Designing a minibinder against Ethha_0436

The target was Ethha_0436, a UPF0102 family protein from Oscillospiraceae, possibly represented here by a single domain. The site spanned one face of a helix, a neighbouring strand and loop, and the C-terminal tail.

Target sequence: MQARDIGALGERAAAVWLREHGYTIVGANVRTRFGEIDLIAEDGTCLAFVEVKTRAPNARFLPREAVDARKQARIVRTALLYLSTHTTPLQPRFDVMEILPGAGGDFARCTIRHIPNAFTAQSPF

Starting 67-residue binder: MKKTYKEAKELLAKKGLEKNPDVKFKSQFLLKAKNKDGKEVYAIFGVLPDGNYIPAIAIPADEVIIQ

Folding the sequences together gives this model.
């Protein structure tokens, strides 16, 4: 289980970090026919749609653009459908969280980078 | 202009309906976006009854401050 469930551990670490930093988790692993959103969190002003990326222990963080344009579009589409079925006054935002476990895959000592507004929707205008 | 998110959404959604009189949106949402020139905008995305969406209208992000 643990060797192949690194993504789930990373998402759990991300959720803990968000709660410690003023967010309330309002959704996890939200699926629609258009895609999936790892976490949905709110801080009183914004509703953040969060993509969680978990890295191998001691790996370097990749440069920005770890979420390619096709995946970004799927996330935006999924978020719009979520918003259509979940009334909120909050401003939508798209975030990335990068989770680097500690030595030997120790998620208790992971390094977390939260990138608010990591990407946006696209407009022809 | 300085608006709350809700105020900006309501204002721009109304303009989006006026610019798209033949389209029946099920719902509309204001999102920060980038346009074809790479410039930041606030755009109204209209969700259609079939679940697809179209961008209805946008305004440069430097013309509105959302508080």
């Amino acid at each position: 289980m643990q060797a192949r469930d690194i993504g789930a551990l990373g998402e759990r670490a991300a959720a803990v970090w968000l709660r410690e930093h003023g967010y309330t988790i309002v959704g996890a692993n939200v699926r629609t026919r258009f895609g999936e959103i790892d976490l949905i969190a709110e801080d009183g002003t914004c509703l953040a749609f969060v993509e969680v990326k978990t890295r191998a222990p001691n790996a370097r963080f990749l440069p920005r653009e770890a979420v390619d344009a096709r995946k970004q579009a799927r996330i935006v589409r999924t978020a719009l459908l979520y918003l259509s079925t979940h009334t909120t006054p909050l401003q939508p935002r798209f975030d990335v969280m990068e989770i680097l476990p500690g030595a030997g895959g120790d998620f208790a000592r992971c390094t977390i980078r939260h990138i608010p507004n990591a990407f946006t929707a696209q407009s022809p205008f | 202009m300085k608006k709350t998110y809700k105020e900006a959404k309501e204002l721009l959604a109304k303009k989006g309906l006026e610019k798209n009189p033949d389209v029946k949106f099920k719902s509309q949402f204001l999102l920060k976006a980038k346009n074809k020139d790479g410039k930041e905008v606030y755009a109204i995305f209209g969700v259609l009854p079939d679940g697809n969406y179209i961008p209805a209208i946008a305004i440069p992000a430097d013309e509105v401050i959302i508080q």

All structures and outcomes below came from a structural model, so they are plausible predictions that no experiment has checked.

At the start, the binder's second strand ran across the site, setting side chains against target L80, L83 and P92 and making backbone hydrogen bonds with A121 and S123 in the target's tail. Each variant was built on, and compared with, the best design so far. Substitutions always refer to the binder and came in pairs, so their individual effects could only be inferred.

1. F29H+A33V scored far below the starting design. Both positions lay on the second strand. Binder F29 had rested on L80, L83 and S84 of the target helix, while the smaller, more polar histidine reached only the leucines. Valine extended position 33's contact from target A121 to T120 and S123, but neighbouring binder K32 lost its backbone bond to A121. A polar ring on a greasy surface and crowding beside the tail were both plausible costs.

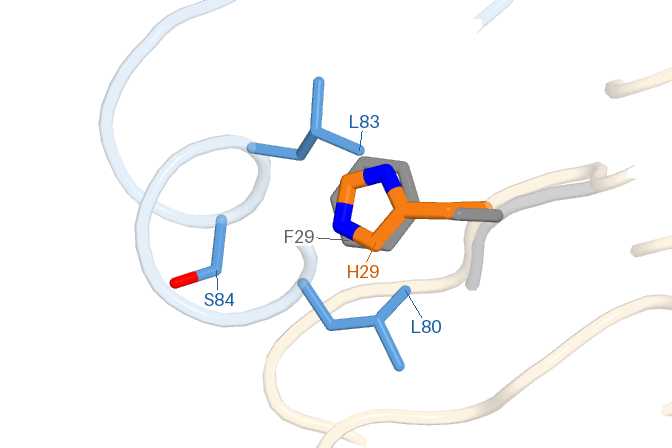
F29H beside target L80, L83 and S84, with the old side chain gray, the new one orange and target residues blue. Throughout, dashed lines are the polar contacts of just the one model drawn; the text counts only contacts that most of the models share.

2. F29Q+Y53H also landed far below the start. Glutamine left the target helix, hydrogen bonding to the backbone of target T88 and P89 and touching P92. On the binder's fourth strand, histidine kept the tyrosine's contacts with target R77 and L80. The new hydrogen bonds probably did not make up for taking nonpolar cover off the helix.

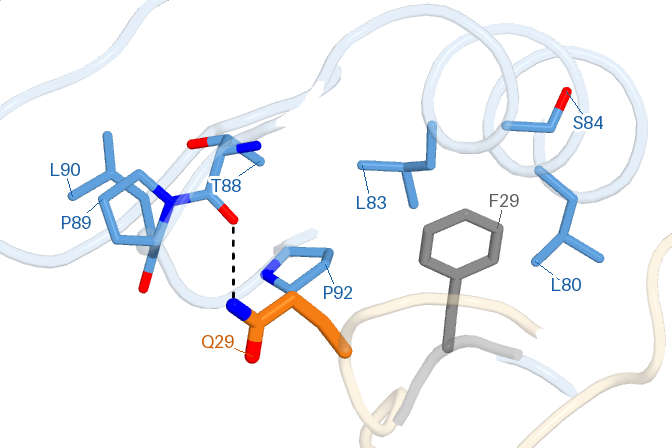
F29Q with target L80, L83, S84, T88, P89 and P92.

3. Y5I+S27A scored below the start. Y5, on the binder's first helix, had lain across target L90, Q91 and P92, whereas isoleucine reached only Q91. On the second strand, alanine could not make the serine's hydrogen bond to target S84 and hardly met that residue. A flat ring may have covered the L90 to P92 stretch better than a short, branched side chain.

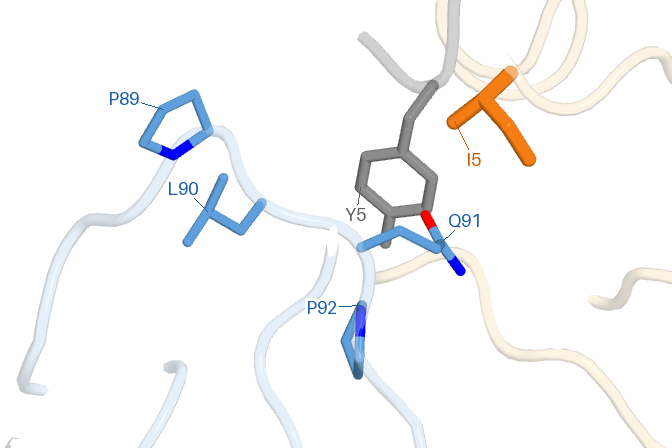
Y5I against target L90, Q91 and P92.

4. With Y5H+K32R, the score fell below that of the start. Histidine hydrogen bonded to target Q91 but gave up L90 and P92, suggesting that a small polar ring was a poor substitute on those nonpolar residues. On the second strand, arginine preserved the backbone bond to target A121 and lost the lysine's packing against T120.

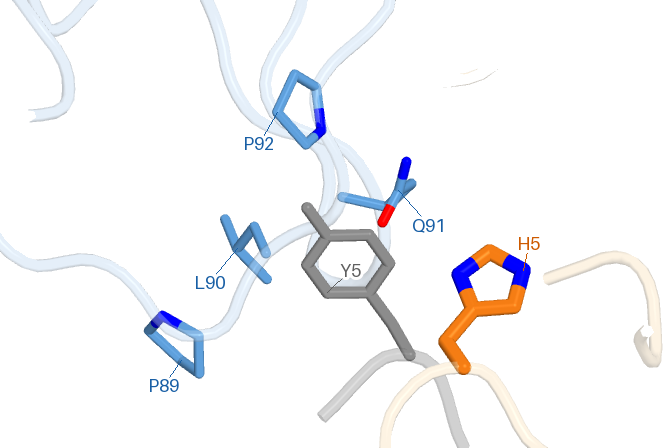
Y5H near target L90, Q91 and P92.

5. Y5P+F29K came in far below the start. The model could not place this binder reliably, so there were no new contacts to read. Proline may have distorted the binder's first helix while removing the ring from target L90 to P92, and lysine brought a charge to the position facing target L80 and L83.

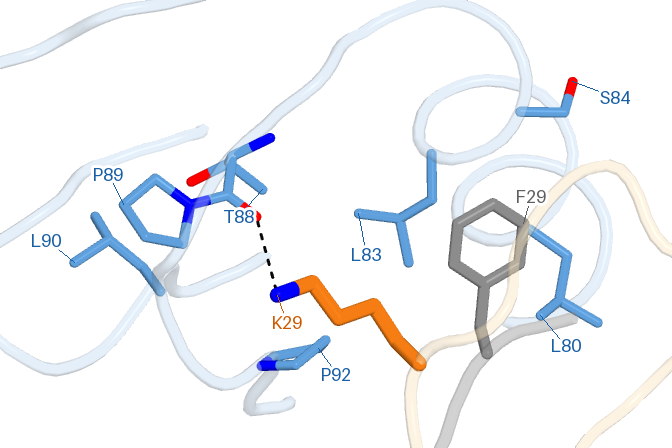
F29K with target L80, L83, S84 and the nearby T88 to P92 stretch.

6. L31R+Y53L scored far below the start, again without a trustworthy docked structure. L31, midway along the second strand, had bridged target L80 and P92, a nonpolar spot likely to resist a long, charged arginine. Leucine at 53 also removed the aromatic ring that had lain against target R77 and L80.

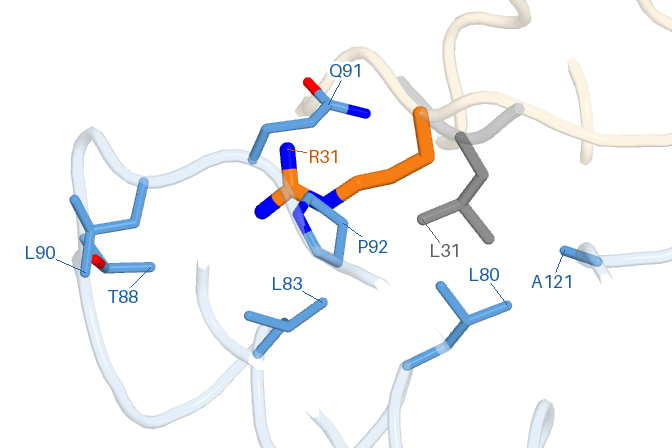
L31R among target L80, L83, P92 and A121.

7. L31I+K36A ended up far below the start. Isoleucine still touched target L80 and P92. In the loop after the second strand, alanine kept the backbone bond to target S123 but lost the lysine's contact with P124. Elsewhere, binder Y5 slipped off target L90 and P92. Branching close to the backbone may have altered the fit at 31, though these modest changes did not fully explain so large a drop.

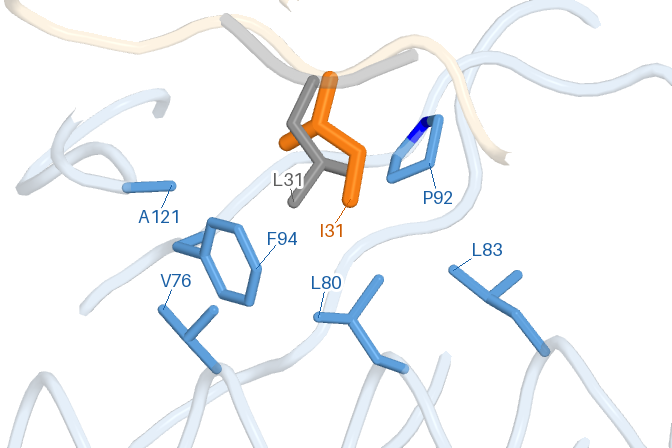
L31I with target V76, L80, L83, P92 and F94.

8. L31F+A33E scored far below the start, and its placement on the target was uncertain. Both second-strand side chains grew. Phenylalanine may have been too bulky for the space between target L80 and P92, and glutamate put a charge where a methyl group had met target A121.

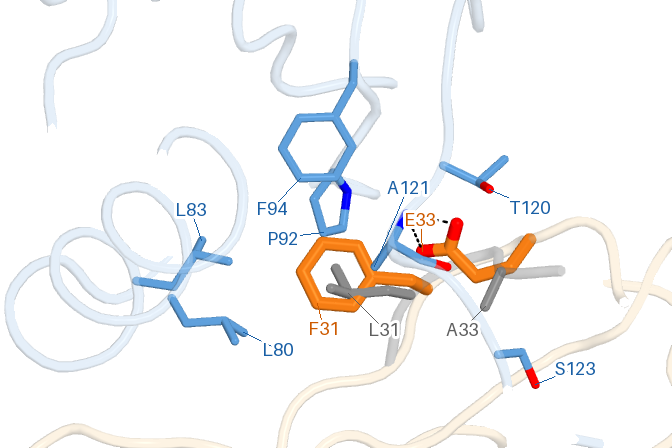
L31F+A33E with target L80, P92, F94, T120, A121 and S123.

9. For L30V+F45Y, the score was far below the start's, and no dependable complex emerged. Binder L30, on the second strand, had only grazed target P92, while F45, on the third, had packed against target L80 and A121. The added hydroxyl may have lacked room or a partner there, although valine could also have disturbed the binder's own packing.

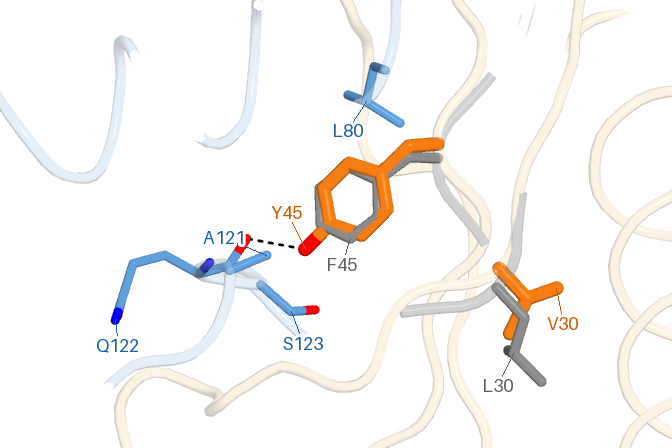
F45Y+L30V with target L80, A121, Q122 and S123.

10. V41P+I57V fell far below the start and gave no convincing docked arrangement. These third- and fourth-strand residues had been peripheral, with V41 brushing target S123 and F125, and I57 only F125. The cause may therefore have been the binder's fold, since proline lacks the backbone NH used in strand pairing.

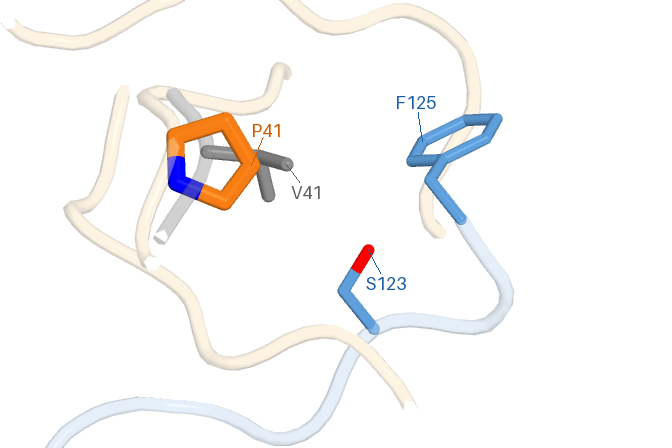
V41P near target S123 and F125.

11. K32P+I66L scored below the start. Proline retained a backbone bond to target A121 but, like arginine earlier, lost the packing against T120, which hinted that lysine fitted this edge better. Position 66, on the fifth strand, stayed at the fringe of target Q91 with either side chain.

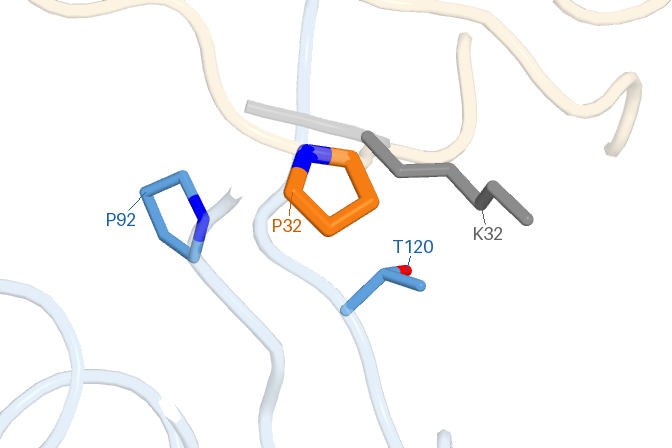
K32P beside target P92 and T120.

12. K34L+N52D came out below the start. On the second strand, leucine kept the lysine's backbone bonds to target T120, A121 and S123. On the fourth, aspartate turned a hydrogen bond with target R77 into a salt bridge. The contacts did not explain the decline, though an exposed salt bridge often gains little over hydration of the separate charges.

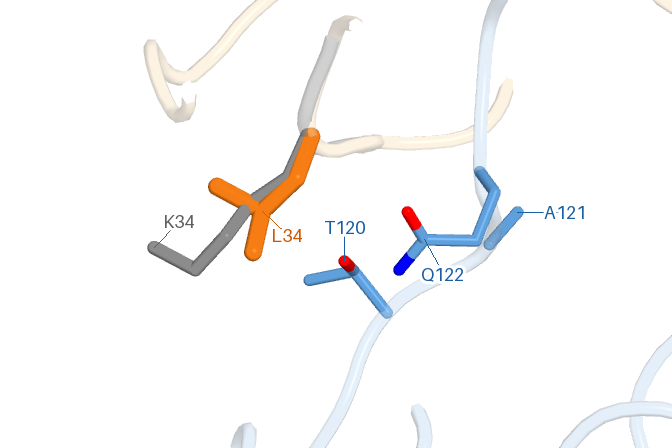
K34L alongside target T120, A121 and Q122.

13. F29I+P55A scored above the start and became the best design so far. Isoleucine held target L80 and L83 while giving up S84, and alanine, on the fourth strand, kept the proline's contact with target P124. Nearby, binder L31 reached target F94 and binder V47 met L80, although binder S27 traded its hydrogen bond to S84 for packing. Unlike histidine, glutamine and lysine, isoleucine kept position 29 nonpolar, and its smaller size may have let the sheet settle closer. Removing a proline may also have relaxed the fourth strand. Both substitutions were carried forward.

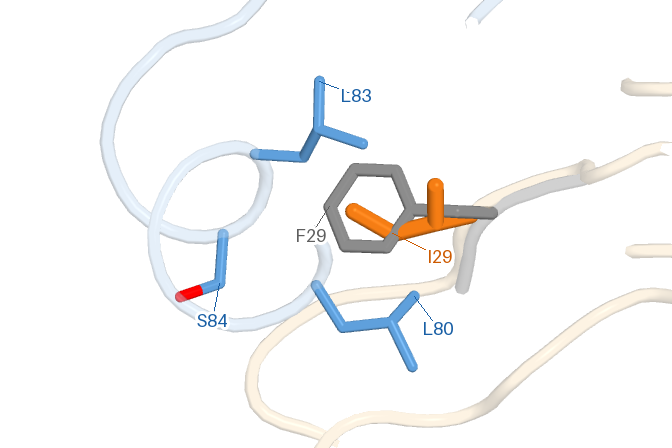
F29I against target L80, L83 and S84.

14. A33Y+N35I scored far below this new best design. Tyrosine added packing and a hydrogen bond with target S123. At the end of the same strand, however, isoleucine made no lasting target contact, whereas asparagine had packed on target F125 and bonded to its backbone. Binder K34 also lost backbone bonds to target T120 and S123. As with valine and glutamate, a larger residue at 33 may have pushed the tail out of position.

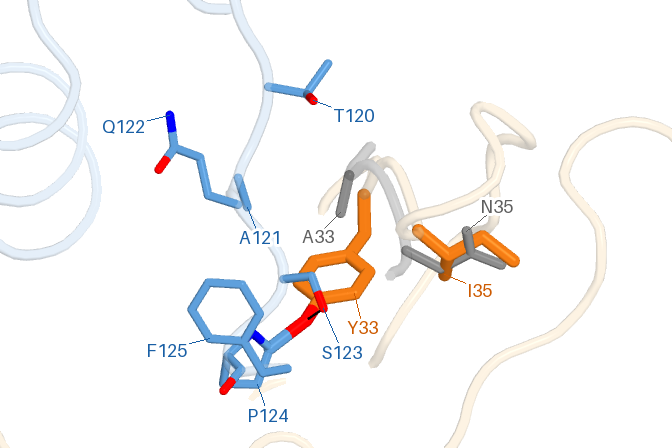
A33Y+N35I along the target tail from T120 to F125.

15. N35Q+F45M dropped far below the best design so far. Glutamine preserved both kinds of contact with target F125, but methionine touched only target L80 and let go of A121. Binder K34 and K36 lost backbone bonds to target T120 and S123, respectively. The phenyl ring may have braced helix and tail together, or the longer amide may have shifted the tail.

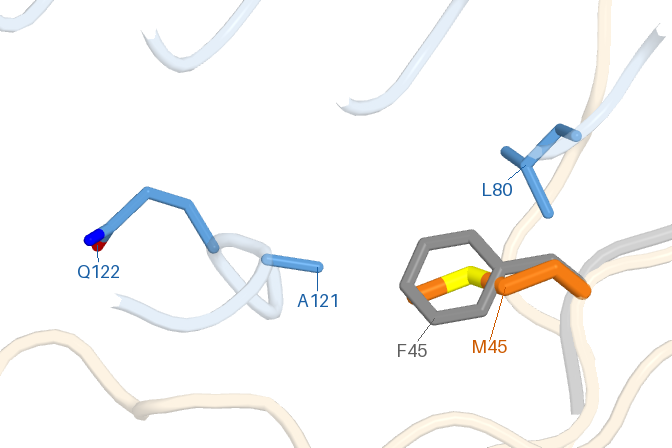
F45M with target L80, A121 and Q122.

16. L31I+N35D scored below the best design so far. Isoleucine kept target P92 and picked up A121, but left L80 and F94. Aspartate still packed on target F125 without the hydrogen bond, and binder K36 gained a backbone bond to that residue. This second decline with isoleucine suggested that leucine's shape mattered at 31, although neither variant tested it alone.

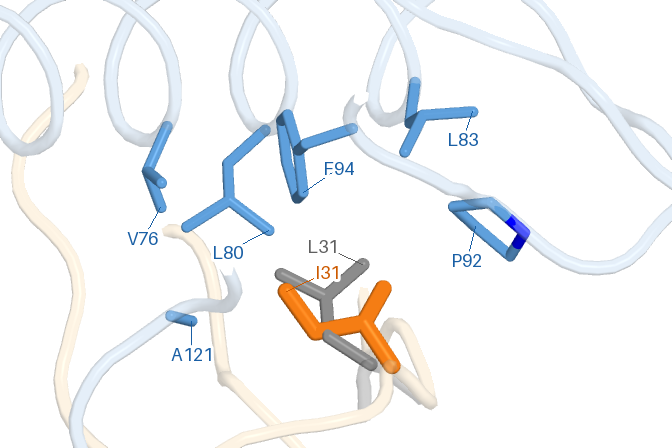
L31I among target L80, P92, F94 and A121.

17. Y5F+A55T scored above the best design so far, and both substitutions were kept. Phenylalanine covered target L90, Q91 and P92, restoring the L90 contact that tyrosine had lost in variant 13. Threonine, a good strand former, extended position 55's reach from target P124 to F125. Binder I29 gained target S84, K36 regained P124 and A58 regained F125. Broader packing seemed to outweigh the loss of hydrogen bonds from binder K34 to target T120 and from N35 to F125.

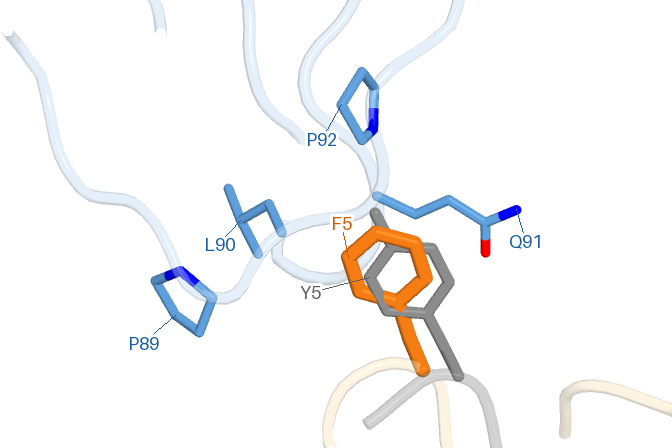
Y5F against target L90, Q91 and P92.

Variant 17 was the best design overall. It differed from the start by Y5F+F29I+P55T, scored far above it, and had a confidently predicted interface.

Final sequence: MKKTFKEAKELLAKKGLEKNPDVKFKSQILLKAKNKDGKEVYAIFGVLPDGNYITAIAIPADEVIIQ

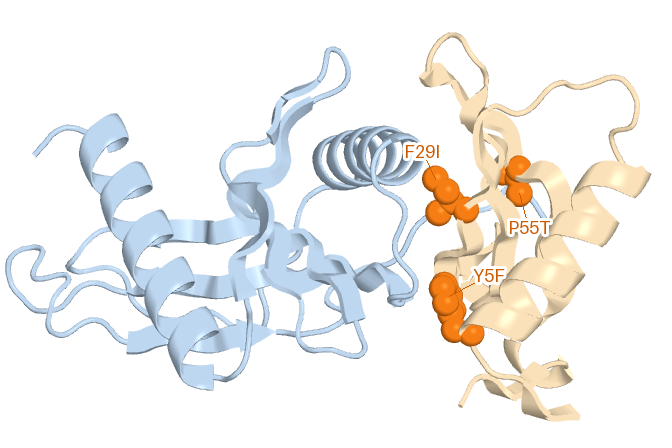
The final complex, with the target pale blue, the binder pale orange and side chains that differ from the start as orange spheres.

Taken together, the predictions favored a close nonpolar fit around target L80, L83, P92 and F94. On the binder, that meant isoleucine at 29, leucine at 31 and phenylalanine at 45, supported by V47. A six-membered aromatic ring at 5 covered target L90 to P92, with phenylalanine in the best design. Binder N52 and Y53 met target R77, and S27 bonded to the backbone of target S84.

Along the target's tail, the predictions favored a small alanine at binder position 33, with the backbone of K34 paired to target A121 and S123. Binder N35, K36, T55 and A58 then packed around target P124 and F125.

The model disfavored variants with polar or charged residues at 29, anything larger than alanine at 33, a replacement at 31, 35, 45 or 53, or a new proline in the binder's helix or strands. Because substitutions were paired, these were patterns rather than isolated effects. An added hydrogen bond or salt bridge was not enough to expect tighter binding, and both improvements came with new nonpolar packing.